The site on this response regulator from Pleurocapsa sp. PCC 7319 posed a mixed chemical problem. Nonpolar side chains on its strands and helices lay among aspartates, lysines and exposed backbone, so a binder had to cover greasy surface while giving polar groups partners to replace the water they lost.

Target sequence: MINSILVVEDNEELQLLYKLVLELAGYQVATVNNEINILDFVEKIRPQLILMDTMMSGINGLQISRKIKENFDNRSLPVLLVSAINGIKDRQLADSKADSIIYKPFNPNDLTSQVKKLISH

Starting nanobody sequence: QVQLVESGGGLVQAGGSLRLSCAVSGRTSDVKQVGWFRQAPGKEREFVATIRWSGGSTLYADSVKGRFTISRDTAKNMVFLQMNSLKIEDTALYYCAVTDEILLQNPDSPGLYDYWGQGTQVTVSS

Backbone model:
């Protein structure tokens, strides 16, 4: 069974980039760009990892990560945040319940390496 | 790819101090989190302290809070553990460990660290 990843990103160019990079690494990728559907998508597709962009228009990726993790069934579901370096405080990151973060810019190998590592935990 | 060498261990009287060093070499651009762990004979490995490489955020085990200080020198690729007010129960083999993952959760979990040093012995006598 190919491992599935949910990409949460509202920028179409970045969404396609993440999807391409992860598919070339052998993952199945589902994408969503809307907070209202994110929790439903997690339940529907039951991904093995969520890639969450923190900086989406009208959407707080840190809060969505916390909502996902507040469901006991998702406590072991890895959430990898993607962010520009913008001064997010350590307390905000911890409160998000996300497992790790990767900062832009990164090369494709950095992304796939971190994804593989988190899925293996 | 990342190599770790601990030093600074030894024999010290209770109440004394020691400073442990961990030299990090190899692919040091992969270093994101560095921790100190310890293991006494017959016991499981125990978390001591950890520091995030970028920004310097720290976490300490309750048993060492206020007595031990973790720090790092990013220019020299060194991590330190200053141990003050040492107690007999601090006697253990001390390891540094590194991961290339920014640990937002559970940085006290040894299973999240990829590379480990050989350890340096700390023995506290009465």
């Amino acid at each position: 069974m190919i491992n599935s990843i949910l990409v949460v990103e509202d920028n179409e160019e970045l969404q396609l980039l993440y999807k391409l990079v992860l598919e070339l690494a052998g993952y199945q990728v589902a994408t969503v760009n809307n907070e209202i559907n994110i929790l439903d998508f997690v339940e529907k597709i039951r991904p093995q990892l969520i890639l969450m962009d923190t900086m989406m228009s009208g959407i707080n990726g840190l809060q969505i990560s916390r909502k996902i993790k507040e469901n006991f069934d998702n406590r072991s579901l890895p959430v990898l945040l993607v962010s520009a370096i913008n001064g997010i405080k350590d307390r905000q990151l911890a409160d998000s319940k996300a497992d790790s973060i990767i900062y832009k810019p990164f090369n494709p190998n950095d992304l796939t390496s971190q994804v593989k590592k988190l899925i293996s935990h | 790819q990342v190599q770790l060498v601990e030093s600074g261990g030894g024999l010290v009287q209770a109440g004394g101090s020691l400073r442990l060093s961990c030299a990090v070499s190899g692919r040091t651009s992969d270093v994101k989190q560095v921790g100190w762990f310890r293991q006494a004979p017959g016991k499981e490995r125990e978390f001591v302290a950890t520091i995030r490489w970028s920004g310097g955020s720290t976490l300490y085990a309750d048993s060492v809070k206020g007595r031990f200080t973790i720090s790092r020198d990013t220019a020299k690729n060194m991590v330190f553990l200053q141990m003050n007010s040492l107690k007999i129960e601090d006697t253990a083999l001390y390891y540094c460990a590194v991961t290339d993952e920014i640990l937002l959760q559970n940085p006290d979990s040894p299973g999240l660290y990829d590379y480990w040093g050989q350890g340096t012995q700390v023995t506290v006598s009465s």

Residues are numbered sequentially along each chain, not by an antibody scheme. The nanobody's CDR3 loop made most of the starting contacts, while CDR2 reached target D90. All structures and binding outcomes here came from computation, and none was measured. Each design was made from, and compared with, the best so far, called the reference.

## Design 1: R52Y, D100T, L104R

Together, R52Y, D100T and L104R were predicted to weaken binding greatly. In the reference, binder R52 and D100 formed salt bridges with target D90 and K117, respectively, while binder L104 nestled against target L93 and A98 through I101. The mutant could not be placed reliably. Losing two charge pairs and putting a charge on a partly nonpolar patch could each have hurt.

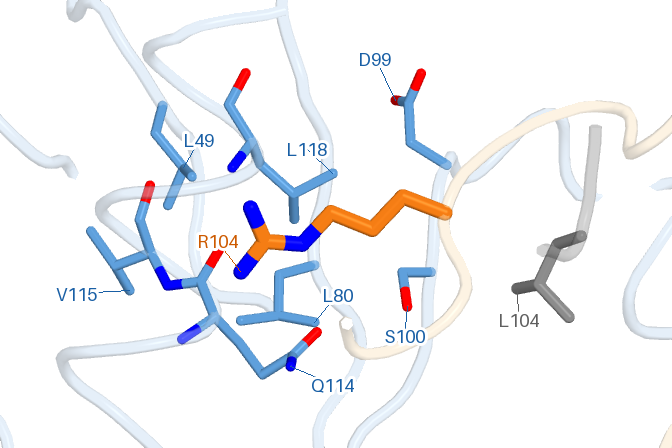
L104R laid onto the reference pose near target D99, S100 and L118, with the old side chain gray, the new one orange and target residues blue. Dashes in these pictures mark polar contacts in a single prediction; the text goes by what most predictions agree on, which may be fewer bonds.

## Design 2: L104V

L104V alone was expected to give a much weaker binder. Besides its packing, this CDR3 leucine made a backbone hydrogen bond with target D99. No dependable pose emerged for valine. Although also nonpolar, it is shorter and branches nearer the backbone, which suggested that reach and shape mattered here.

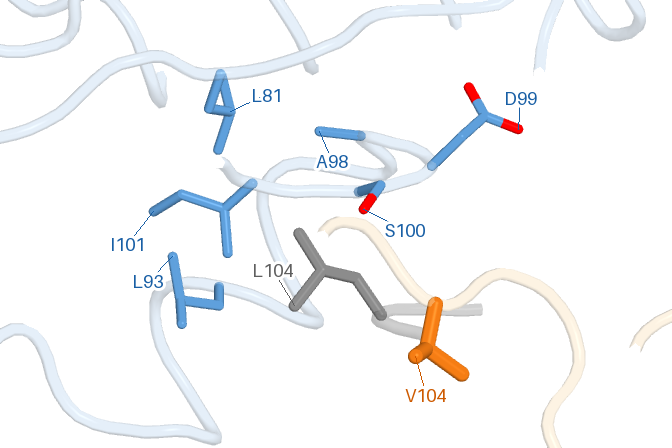
L104V laid onto the reference pose among target L81, L93 and A98 through I101.

## Design 3: R52D

The CDR2 charge reversal R52D was predicted to weaken binding sharply. It removed the salt bridge partner of target D90 and left the binder's placement uncertain. Repulsion between neighboring carboxylates was a plausible cause, so the result did not show that arginine itself was required.

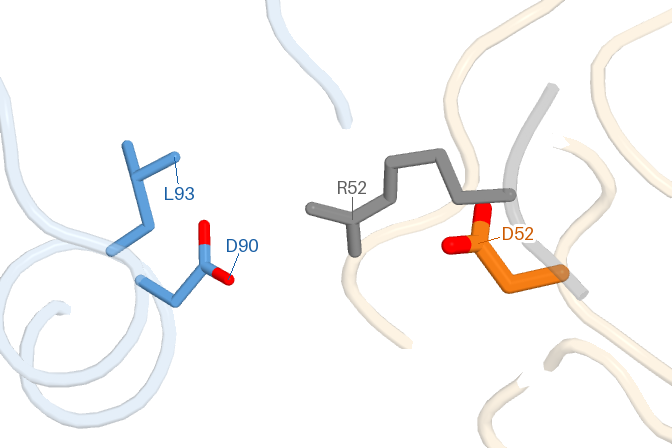
R52D with target D90 and L93.

## Design 4: L104K, Q105Y, L112Y

The design carrying L104K, Q105Y and L112Y was expected to be a far weaker binder. Binder Q105 had hydrogen-bonded to the backbone of target A94 and A98, and binder L112 had rested on target H121. The new contacts could not be established. Lysine probably suited the niche of binder L104 poorly, though either tyrosine could have contributed.

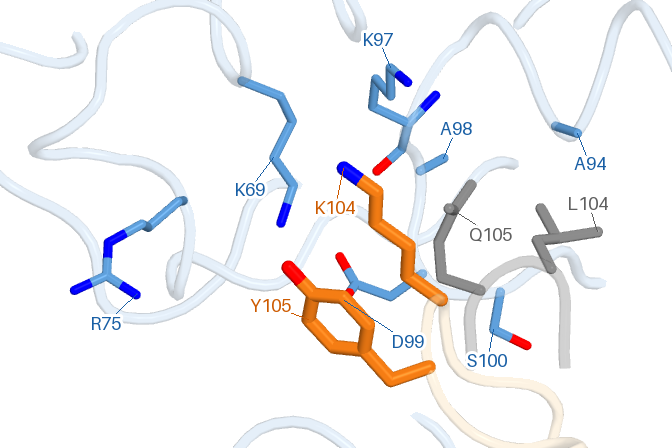
Q105Y and L104K laid onto the reference pose near target A94 and K97 through S100.

## Design 5: S57T

S57T left predicted binding about the same. In CDR2, serine had only grazed target D90, whereas threonine hydrogen-bonded to it. Such a bond may gain little when it merely replaces bonds to water. The starting design remained the reference.

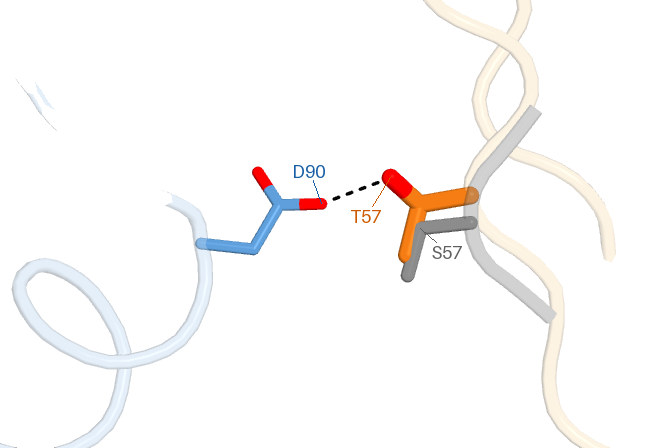
S57T beside target D90.

## Design 6: E101M

E101M, in CDR3, was predicted to strengthen binding. Glutamate had lain against target S100 and K117 and hydrogen-bonded to H121; methionine instead packed against target helix residues Q114, K117 and L118. Its flexible, nonpolar chain plausibly suited the leucine and the hydrocarbon stems of the other two.

Elsewhere, binder Q105 and S109 gained hydrogen bonds to target D99 and H121, while the binder's R52 salt bridge and hydrogen bonds from its T99 and D100 disappeared. E101M was carried forward.

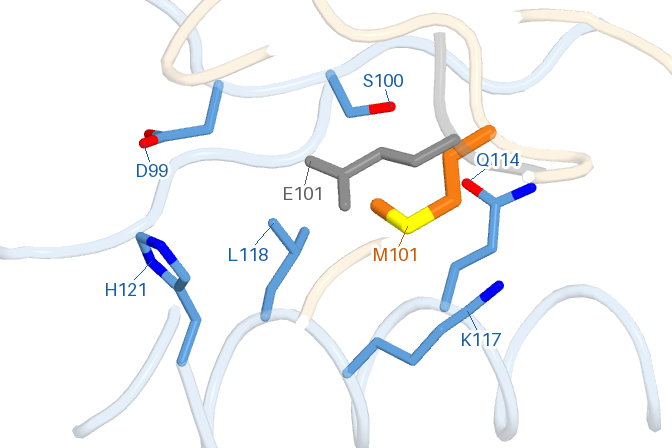
E101M with target S100, Q114, K117, L118 and H121.

## Design 7: S57T with M101

On the new reference, S57T again made no appreciable difference to predicted binding. This time neither serine nor threonine held a lasting target contact, so the extra methyl group apparently had nothing to act on. The mutation was not kept.

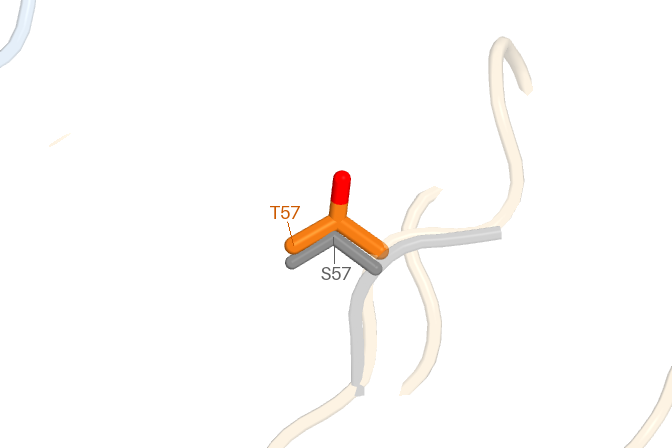
S57T, with no target residue near enough to be drawn.

## Design 8: P107V, S109N, P110L

Combining P107V, S109N and P110L in CDR3 was expected to yield a stronger binder. Binder S109 had touched and hydrogen-bonded to target H121, and asparagine bonded to that residue's backbone. Binder positions 107 and 110 made no persistent contact before or after.

Binder R52 regained its salt bridge to target D90, and binder S57 bonded to the same aspartate, although binder L112 left target H121. Removing two prolines may have let the loop settle differently, but no single mutation could be credited. All three entered the reference.

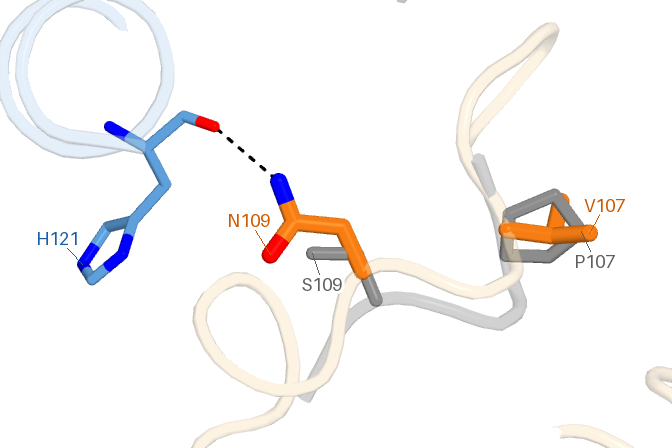
S109N and P107V with target H121.

## Design 9: N106K

Predicted binding was essentially unchanged by N106K. A hydrogen bond from this CDR3 position to target D99 became a salt bridge. The cost of desolvating and ordering a long lysine may have offset the attraction, and the reference stood.

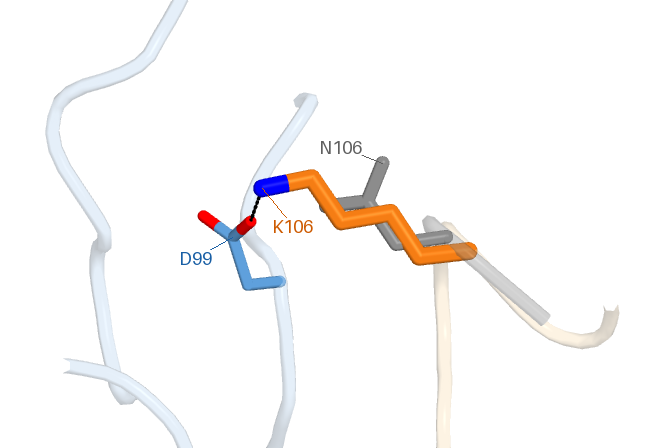
N106K beside target D99.

## Design 10: N106S

At the same position, N106S was predicted to strengthen binding. Where asparagine had hydrogen-bonded to target D99, serine packed against that residue and bonded to its backbone. Binder Q105 also traded a bond to the backbone of target K97 for backbone pairing with target A98. A side chain smaller than asparagine or lysine perhaps allowed a closer fit, and S106 was retained.

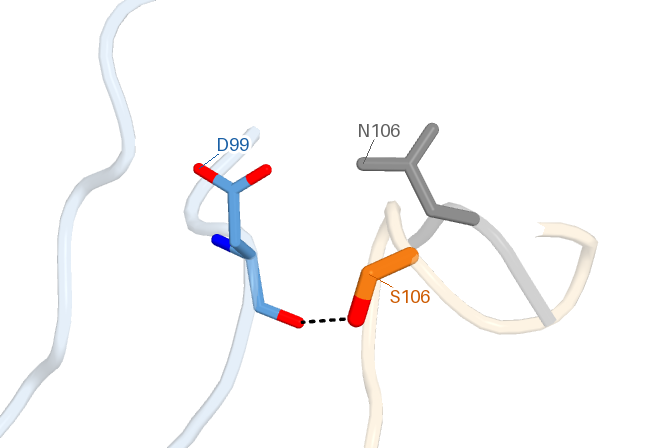
N106S beside target D99.

## Design 11: R52Q, S57T, T58A

The CDR2 variant with R52Q, S57T and T58A was expected to be a stronger binder. Glutamine gave up the salt bridge to target D90, while threonine preserved serine's hydrogen bond to that aspartate and added packing. Binder position 58 had no stable contact in either form. A short hydroxyl side chain thus seemed an adequate partner for the aspartate, though the three effects could not be separated. This design became the reference.

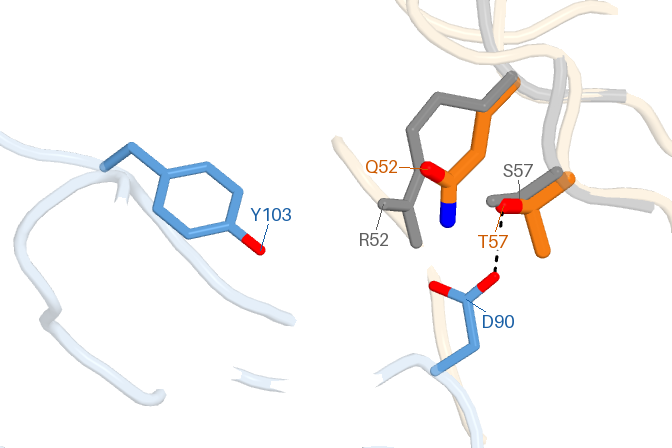
S57T and R52Q with target D90 and Y103.

## Design 12: Q105E

Q105E was predicted to neither strengthen nor weaken binding noticeably. Glutamate kept the packing against target K97 and A98 and the backbone pairing with A98, adding another with target D99. Backbone bonds are available to either residue, which may explain the tolerance. The reference kept glutamine.

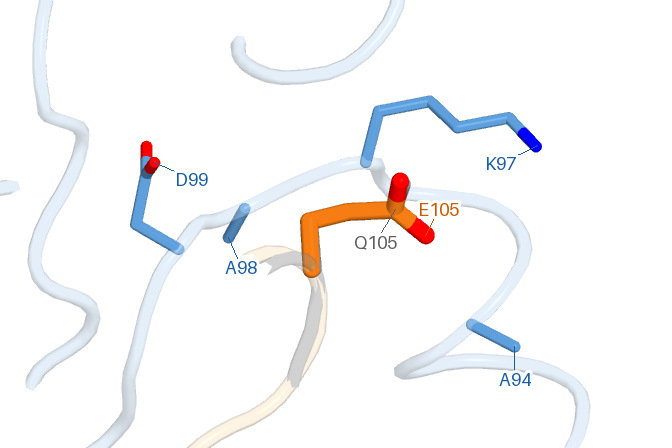
Q105E with target A94, K97, A98 and D99.

## Design 13: G111L

A much weaker binder was expected from G111L. This CDR3 glycine had only brushed target H121, and leucine packed against it. However, binder Q105 shifted from target A98 to D99, and binder S106 lost its bond to the target backbone. Leucine may have distorted a loop that relied on glycine's small size or unusual backbone angles.

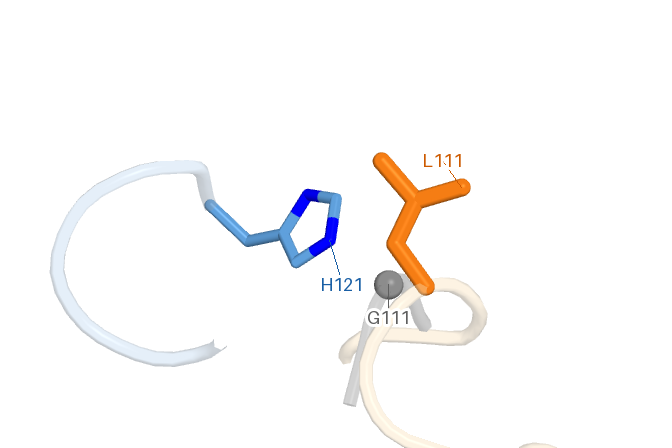
G111L beside target H121.

## Design 14: D100I, L103F, D114G

D100I, L103F and D114G were jointly predicted to weaken binding severely. Both binder aspartates had formed salt bridges with target K117, while binder L103 had made only glancing contact with target D99 and S100. No trustworthy pose was found. Depriving the lysine of both partners was a likely cause, although the bulky phenylalanine could not be excluded.

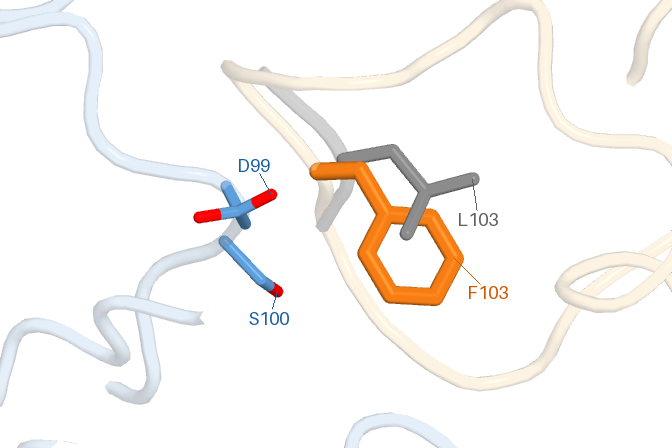
L103F laid onto the reference pose near target D99 and S100.

## Design 15: L103H, N109D, L112I

With L103H, N109D and L112I, the nanobody was expected to be a far weaker binder. Its residue 103 stayed peripheral, but aspartate lost asparagine's bond to the backbone of target H121, and isoleucine lost the packing that leucine by then made against target K117 and L118. Backbone pairing with target I101 and A98 also vanished, despite new hydrogen bonds elsewhere. An aspartate side chain cannot donate the amide's hydrogen bond, and isoleucine branches differently from leucine, so either might have unseated the loop.

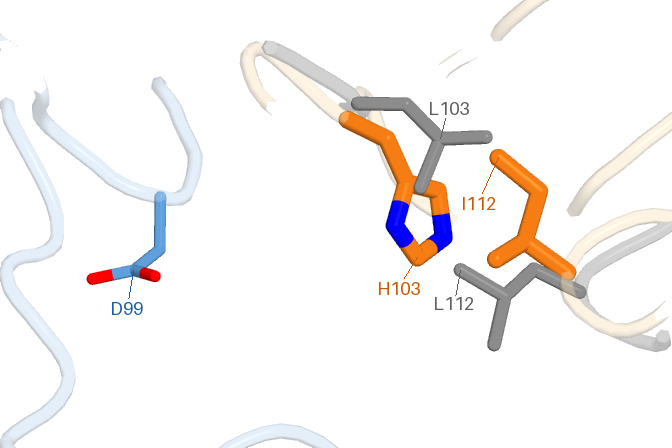
L112I and L103H with target D99, the old binder laid onto the new pose.

## Design 16: L104Y, G111P, L112E

The combination of L104Y, G111P and L112E was predicted to weaken binding greatly. One leucine had covered the patch around target L93, the other had lain against target K117 and L118, and the glycine had skimmed target H121. With no reliable new pose, an oversized ring, a stiffened loop and a charge beside nonpolar surface all remained possible causes.

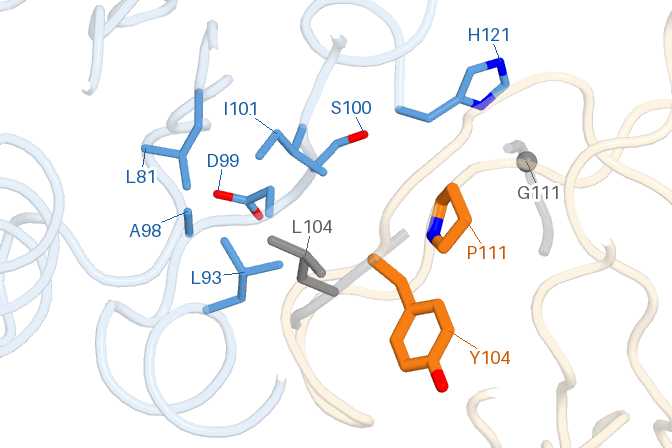
L104Y and G111P laid onto the reference pose near target L81, L93, I101 and H121.

## What the predictions favored

Design 11 was the best overall and was expected to be a much stronger binder than the start. It carried R52Q, S57T, T58A, E101M, N106S, P107V, S109N and P110L.

Final sequence: QVQLVESGGGLVQAGGSLRLSCAVSGRTSDVKQVGWFRQAPGKEREFVATIQWSGGTALYADSVKGRFTISRDTAKNMVFLQMNSLKIEDTALYYCAVTDMILLQSVDNLGLYDYWGQGTQVTVSS

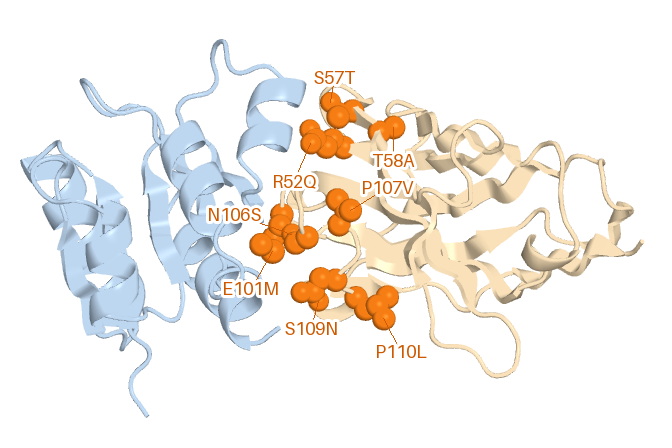
The final complex, with the target pale blue, the binder pale orange and side chains that differ from the start as orange spheres.

The predictions favored a CDR3 whose I102, L104 and Q105 paired with the target backbone along A98 through I101. They preferred leucine at binder position 104 for the patch around target L93, and nonpolar M101 and L112 on the binder for the target helix bearing K117 and L118. Polar partners completed the interface: binder D100 and D114 for target K117, a small S106 for target D99, an amide at 109 for target H121, and a hydroxyl at 57 for target D90. Binder position 105 accepted glutamine or glutamate.

Single mutations argued against valine at binder position 104, aspartate at 52 and leucine in place of G111. Combined mutations cautioned, less specifically, against charged or aromatic residues at 104 and 112 and against removing the paired aspartates. An extra hydrogen bond or salt bridge did not by itself ensure stronger predicted binding; the models favored side chains that fitted while leaving the loop seated along the target's backbone.